Redesigning a minibinder against RusA

The starting design is a 77-residue minibinder with four helices. It rests its third and fourth helices, and the loop between them, against the crossover junction endodeoxyribonuclease RusA.

Target sequence: MSDWLEIALPYPPSVNHYWRHTRNGRHYISEKGQAFREQVVEICKQFDPFKGAVQTVLQVYYPDKRRRDPDNLEKALWDALTIGGLIEEDHNQILVDKRMITAGFKKGGMIILKIRDYGNA

Starting binder sequence: MSRRERRFRRLARRLAREVERAKSKEEGARIVLRYVPRFERVLGRPIDAKFVVRMYERGIFELPDLFNMLWQAARRR

Computed backbone of the complex, before any changes:
Amino acid sequence: MSDWLEIALPYPPSVNHYWRHTRNGRHYISEKGQAFREQVVEICKQFDPFKGAVQTVLQVYYPDKRRRDPDNLEKALWDALTIGGLIEEDHNQILVDKRMITAGFKKGGMIILKIRDYGNA
Amino acid sequence: MSRRERRFRRLARRLAREVERAKSKEEGARIVLRYVPRFERVLGRPIDAKFVVRMYERGIFELPDLFNMLWQAARRR
Repeated sequence: MSDWLEIALPYPPSVNHYWRHTRNGRHYISEKGQAFREQVVEICKQFDPFKGAVQTVLQVYYPDKRRRDPDNLEKALWDALTIGGLIEEDHNQILVDKRMITAGFKKGGMIILKIRDYGNA
Repeated sequence: MSRRERRFRRLARRLAREVERAKSKEEGARIVLRYVPRFERVLGRPIDAKFVVRMYERGIFELPDLFNMLWQAARRR
């Protein structure tokens, strides 16, 4: 029986509010993006890190019923989880089996990450 | 569900009821902090009380979700 770990995570700000752009076309993380990242890092500190490949399921509770691009949410989330050290990397040799499910709606949004070591490496 | 997990969840429901009656966020935070040793006894492991209080004060998660996260963290360690 595989042991899924469940981790509650905040919902990231939208792409338009995650990054800021300078006049010369460069961009950097906004205050809202930085706050999200810091919250995820703080949560990651509560858990022993995963080594190697993982299997994941993201159960997403969206903040409202607007249409959204799930790729943008994933990018922000995997980046923050890597920075926080829960996973080693956010590429295909670590995230070898990932699923994303629309779980429902909650005011402010929320994500439940289910995660476990991938198979019997 | 294990007997220890049932006791943990029952304690979380008791906490949630008491916090619901709090007249301010500050009172709620004091109640949450007061409950931490009770949760530690059920888990048999320490809890990061500063983290718990900060997460409560920020209001990002409902208390049942926050304490389920702490249960999950204890399983990993």

The binder's third helix lies along a target helix carrying Gln39, Glu42, Ile43 and Gln46. Binder residues Phe51, Phe61 and Met69 gather around the target's Ile43, while the end of the fourth helix hydrogen bonds to the target's backbone. All structures and shifts in binding described here are computed predictions, and none has been checked by measurement. Each mutant is made from, and compared with, the best design so far, called the parent sequence.

The first mutant is M69W+R77T. Met69, in the binder's fourth helix, touches target Ala8, Ile43 and Phe47, while the terminal Arg77 forms a salt bridge with target Asp48 and hydrogen bonds to the backbone of Lys45 and Gln46. Predicted affinity falls sharply, and no reliable binding arrangement emerges. Tryptophan may be too large for this site, though the loss of arginine could also matter.

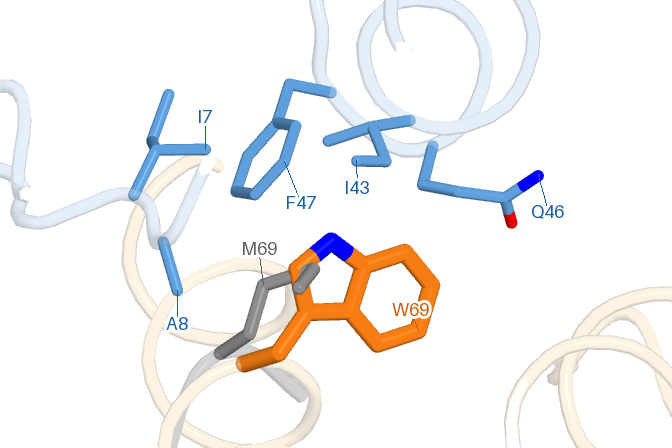
M69W beside target Ile7, Ala8, Ile43, Gln46 and Phe47, with the old side chain in gray, the new one in orange and target residues in blue. Each close-up shows one of several predicted models, with close polar atoms joined by dashes; a bond that most other predictions lack is treated as absent in the text.

M55F changes a third-helix methionine that has no lasting contact with the target. Predicted binding is stronger, and this mutant becomes the parent sequence. Phe55 lies against target Gln39, Glu42 and Ile43, although binder Ile60 loses touch with target Pro10. The broad, rigid ring probably covers helix surface that the flexible methionine leaves open.

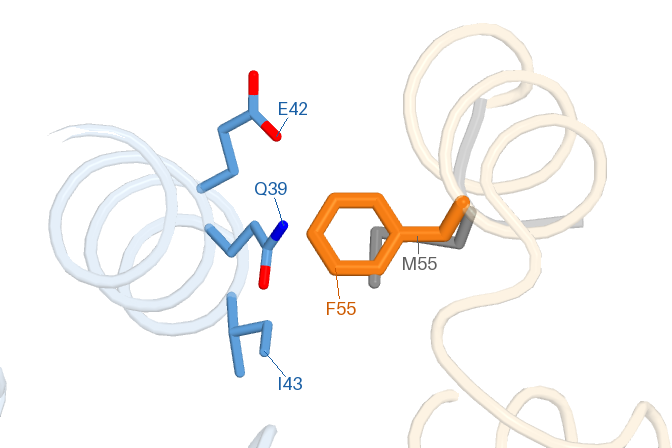
M55F with target Gln39, Glu42 and Ile43.

M69A+Q72R alters the fourth helix, where Met69 now touches target Ile43 and Phe47, and Gln72 rests on target Glu6 and hydrogen bonds to its backbone. Predicted binding is much weaker, with no dependable placement of the binder. Alanine may leave a hydrophobic gap, and arginine may fail to reproduce the backbone bond.

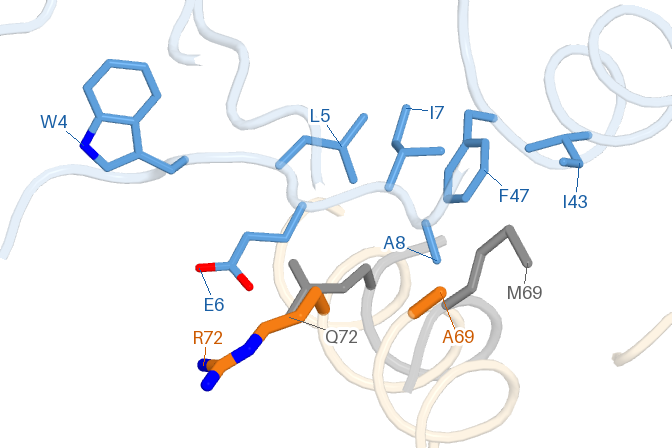
Q72R and M69A with target Trp4, Leu5, Glu6, Ile7, Ala8, Ile43 and Phe47.

A29G+I47V trims one residue in the binder's second helix and another in a loop, neither in regular contact with RusA. Predicted affinity is essentially unchanged, so the parent sequence stays. The smaller residues also remain off the interface. Elsewhere, binder Asp48 gains packing against target Gln46, and binder Phe61 loses contact with target Pro10.

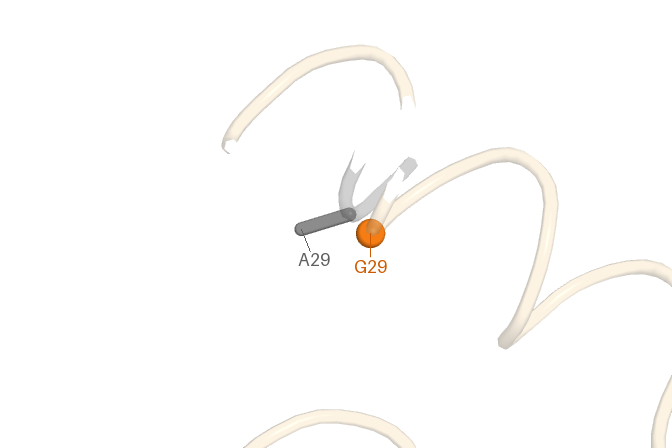
A29G, with no target residue near enough to draw.

D48Q+I60Y changes two binder loop residues: Asp48, which hydrogen bonds to target Gln46, and Ile60, which touches target Gln39. Predicted affinity falls a long way. Both replacements keep those same interactions, so the contacts do not explain the loss.

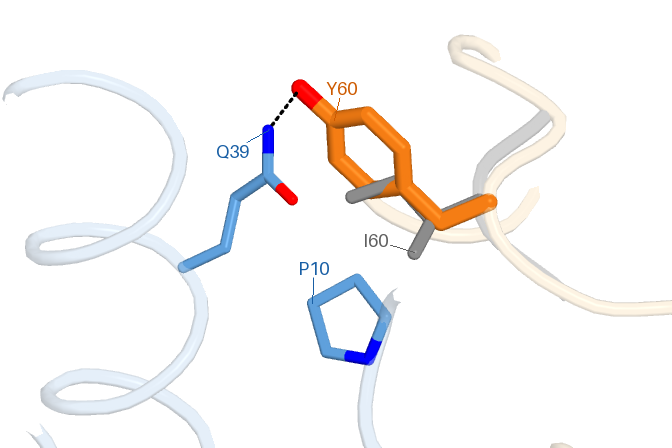
I60Y with target Pro10 and Gln39.

In F51I+R54E, both changes lie in the third helix. Phe51 covers target Glu42, Ile43 and Gln46, and Arg54 forms a salt bridge with that same Glu42. The result is far weaker predicted binding, without a trustworthy model of the complex. Putting a glutamate opposite Glu42 probably turns attraction into repulsion, and isoleucine may cover less surface than the ring.

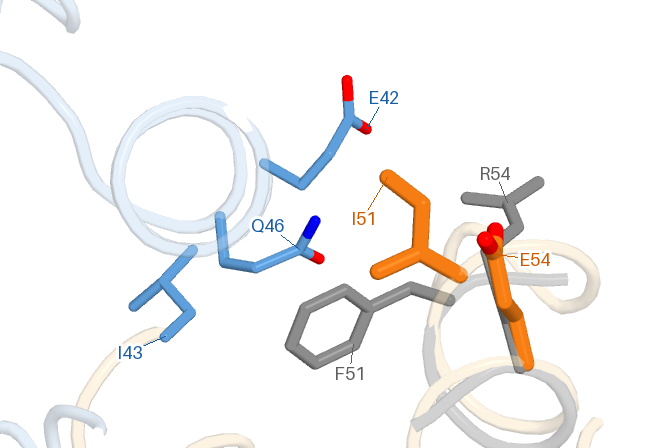
F51I and R54E with target Glu42, Ile43 and Gln46.

F51Y+I60T adds a hydroxyl to that ring and replaces the isoleucine beside target Gln39. Predicted affinity holds about level, and neither change is kept. Tyr51 retains the ring's contacts, while Thr60 touches target Pro10 and hydrogen bonds to Gln39. Binder Arg58 also reaches Gln39, but Met69 loses target Phe47. Both changed positions seem to tolerate some polarity, at least in this combination.

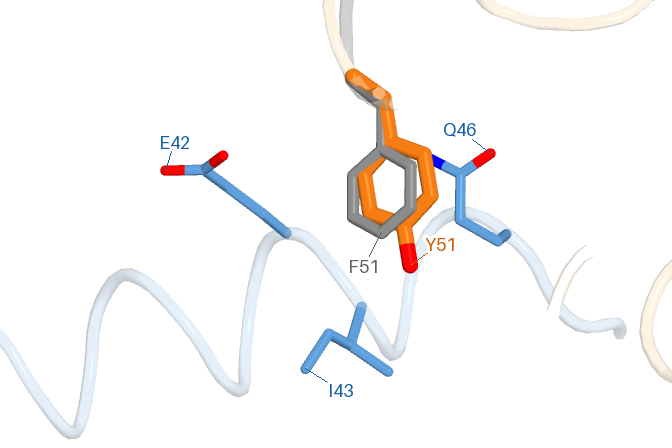
F51Y with target Glu42, Ile43 and Gln46.

D65L removes a fourth-helix aspartate that forms a salt bridge with target Lys106 and touches Met110. Predicted binding is about as strong as before, and the parent sequence stands. Leu65 contacts target Ala8 and Met110, binder Phe61 loses Met110, and binder Glu62 takes over the bridge to Lys106. That substitute pairing may explain why the aspartate is dispensable.

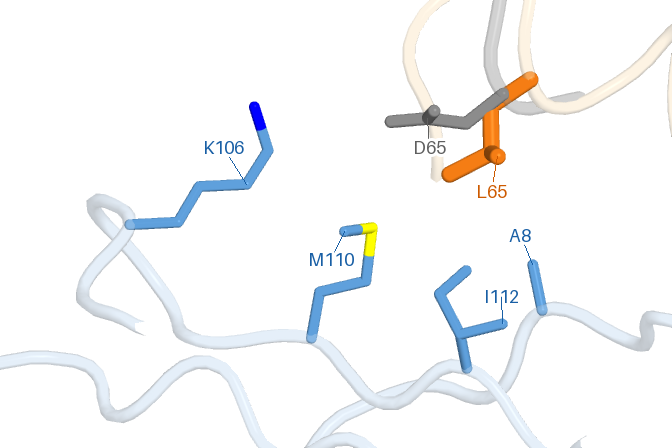
D65L with target Ala8, Lys106, Met110 and Ile112.

K50D+M69I reverses the charge of a third-helix lysine with no persistent target contact and replaces the methionine on target Ile43 and Phe47. Predicted affinity rises, and both changes join the parent sequence. Ile69 touches target Ala8 as well as Ile43 and Phe47. Binder Gln72 also reaches Phe47, while Arg77 loses its bond to the target's Gln46 backbone. Compact, branched isoleucine may fit this hydrophobic patch better. Asp50 stays off the interface, but its charge could still contribute.

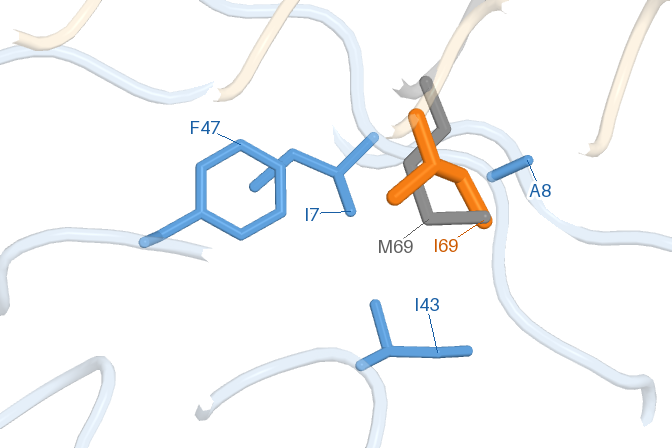
M69I with target Ile7, Ala8, Ile43 and Phe47.

F55M+Q72R replaces the ring on target Gln39, Glu42 and Ile43, along with the glutamine on target Glu6 and Phe47. Predicted binding becomes much weaker. Met55 reaches only Ile43, and Arg72 keeps Phe47 but loses Glu6, backbone bond included. Binder Arg76 also loses its bonds to the backbone of target Asp48 and Pro49. The reversal at position 55 probably costs packing, and the lost hydrogen bonds may add to the damage.

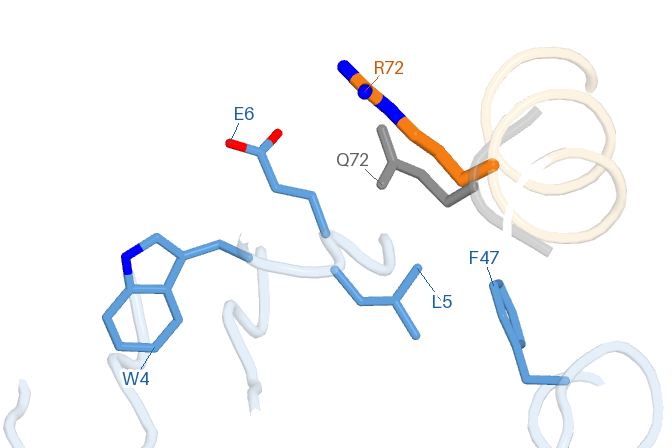
Q72R with target Trp4, Leu5, Glu6 and Phe47.

D48Y changes only the binder's loop aspartate, the hydrogen-bond partner of target Gln46. Predicted affinity falls steeply, and the binder's position becomes uncertain. A bulky ring may be unable to fit where the short, negatively charged side chain makes its bond. A preference for aspartate would also fit the earlier mutant containing D48Q.

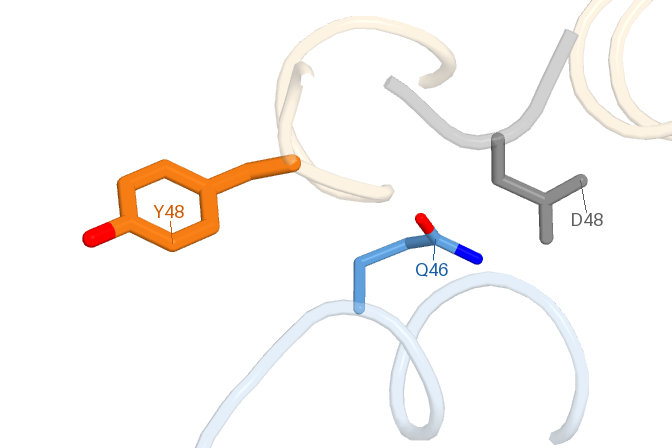
D48Y laid onto the parent sequence's pose, with target Gln46.

V42I+F61L pairs a change in the second helix, where Val42 has no regular target contact, with one in the loop, where Phe61 spans target Ala8, Leu9, Pro10, Ile43 and Met110. Predicted binding is stronger, making this the new parent sequence. Ile42 stays off the target, and Leu61 touches only Ala8 and Met110. Binder Ile60, Asp65 and Ile69 gain contact with target Pro10, Ala8 and Gln46, respectively, while Phe51 loses target Glu42 and Asp65 loses Met110. The neighbors may settle better, but neither change can be credited alone.

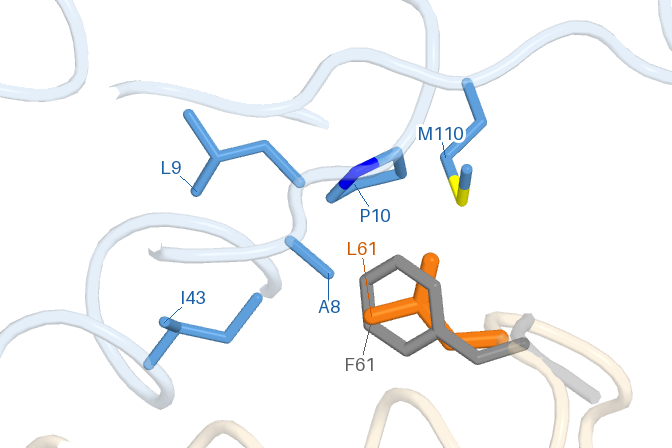
F61L with target Ala8, Leu9, Pro10, Ile43 and Met110.

R54S+F55D replaces the arginine paired with target Glu42 and the adjacent ring on Gln39, Glu42 and Ile43. There is a large fall in predicted affinity, and no convincing complex is found. The likely causes are a lost salt bridge, lost hydrophobic cover and a new negative charge beside Glu42.

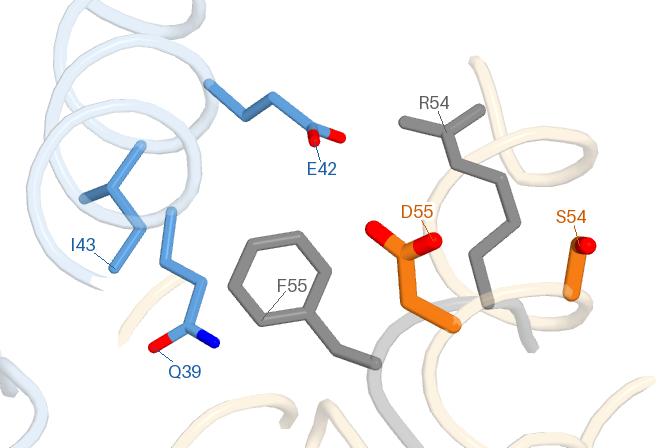
F55D and R54S laid onto the parent sequence's pose, with target Gln39, Glu42 and Ile43.

F55R+D65I swaps the same ring for a positive side chain and changes the aspartate now resting on target Ala8. Predicted binding is far weaker, and the binder cannot be placed reliably. Arginine could in principle pair with target Glu42, but it is probably a poor cover for Ile43. Isoleucine at binder position 65 may share the blame, although leucine is tolerated there in an earlier parent sequence.

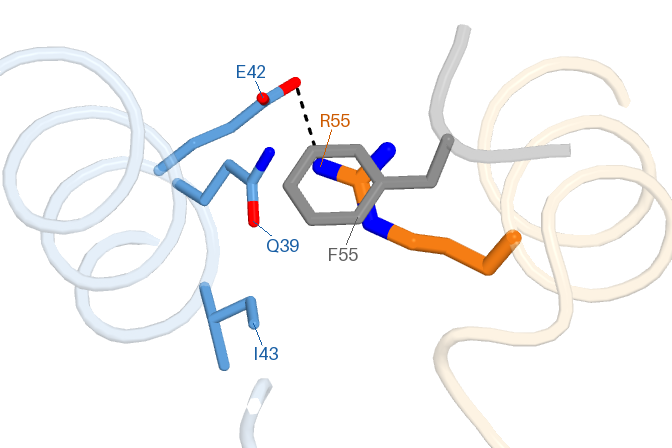
F55R with target Gln39, Glu42 and Ile43.

L61F restores phenylalanine in place of the leucine on target Ala8 and Met110, keeping binder Ile42. Predicted affinity hardly moves, so Leu61 stays. The ring regains target Leu9, Pro10 and Ile43, showing that wider contact need not mean stronger predicted binding. The result also hints that V42I contributes to the earlier gain, perhaps through packing within the binder.

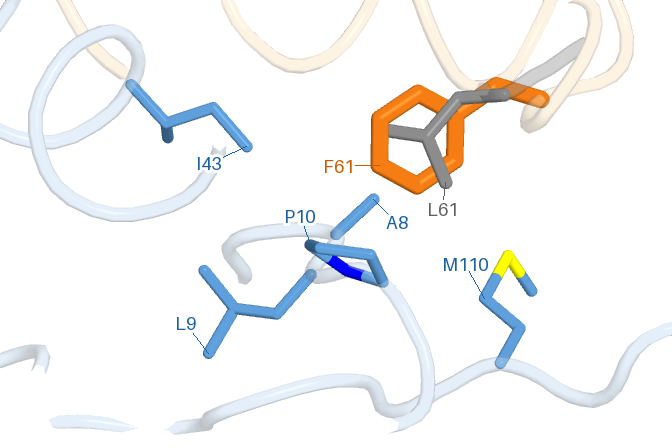
L61F with target Ala8, Leu9, Pro10, Ile43 and Met110.

F51N puts an amide in place of the third-helix ring on target Ile43 and Gln46. Predicted affinity falls heavily. Asn51 only grazes target Glu42 and Gln46, and its neighbors suffer too: binder Asp48 loses its bond to Gln46, Phe55 its contact with Gln39, and Arg58 its salt bridge with Glu42. The ring appears to seat this whole stretch against the target helix.

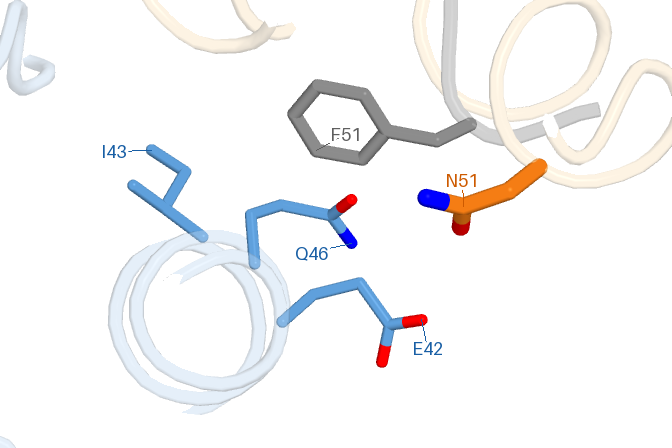
F51N with target Glu42, Ile43 and Gln46.

R76Y changes a fourth-helix arginine that lies on target Leu5 and Phe50 and hydrogen bonds to the backbone of target Asp48 and Pro49. Predicted binding is weaker. Tyrosine keeps the packing but makes neither bond, which suggests that arginine's hydrogen-bonding tip matters in this target loop.

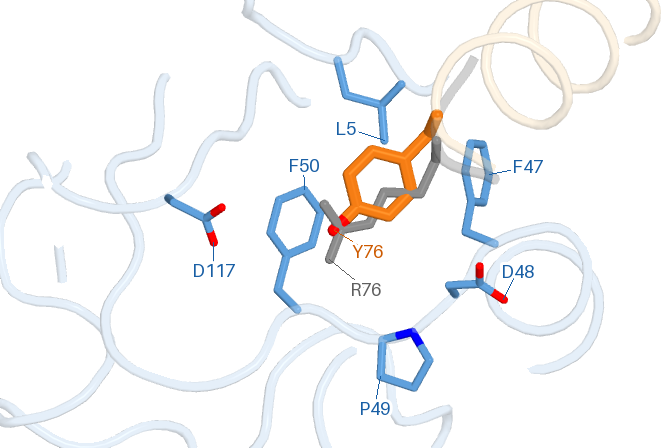
R76Y with target Leu5, Phe47, Asp48, Pro49, Phe50 and Asp117.

I69L+R75M alters the isoleucine on target Ala8, Ile43, Gln46 and Phe47, plus a fourth-helix arginine that touches target Leu5 and bonds to the Trp4 backbone. Predicted affinity falls. Leu69 keeps the same partners, whereas Met75 has no lasting hold on the target. Among other shifts, binder Asp48 loses its bond to target Gln46. Losing the arginine's contacts is a plausible cause, though leucine's different shape may also count.

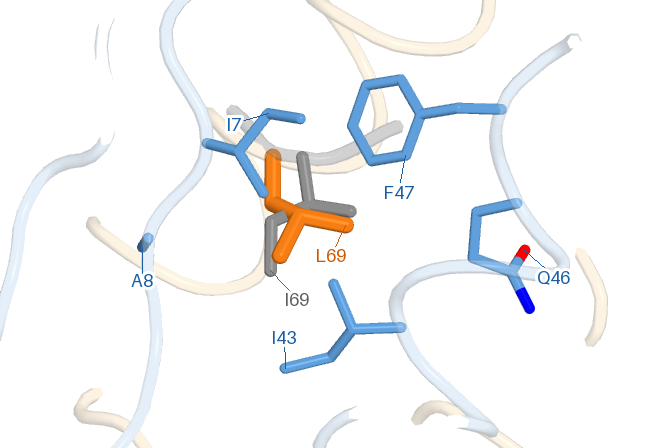
I69L with target Ile7, Ala8, Ile43, Gln46 and Phe47.

The best design overall carries V42I+K50D+M55F+F61L+M69I. Its predicted binding is much stronger than the starting design's, and its interface is modelled with confidence.

Final binder sequence: MSRRERRFRRLARRLAREVERAKSKEEGARIVLRYVPRFERILGRPIDADFVVRFYERGILELPDLFNILWQAARRR

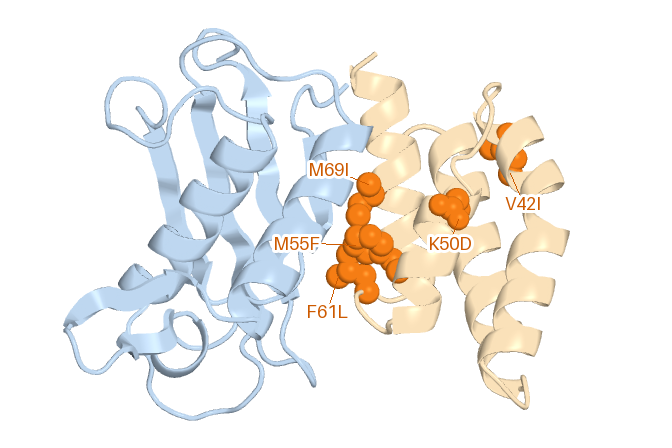
The whole final complex, with the target in pale blue, the binder in pale orange and side chains that differ from the start as orange spheres.

Against this face of RusA, the predictions favor a hydrophobic center with polar contacts around it. Aromatic rings at binder positions 51 and 55 cover the target helix around Ile43. A medium-sized hydrophobic residue at 69, isoleucine in the best design, suits target Ala8, Ile43 and Phe47, and either leucine or phenylalanine serves at 61.

Around that center, the favored design keeps Arg54 and Arg58 opposite target Glu42, and its own Asp48 beside target Gln46. Binder Gln72, Arg75 and Arg76 supply hydrogen bonds to the target's backbone. The predictions argue against a small polar residue at 51 and against tyrosine at 48 or 76. With less certainty, because the evidence comes from paired changes, they also disfavor a charge at 55, a very large or very small residue at 69, and giving up Arg54, Gln72 or Arg75.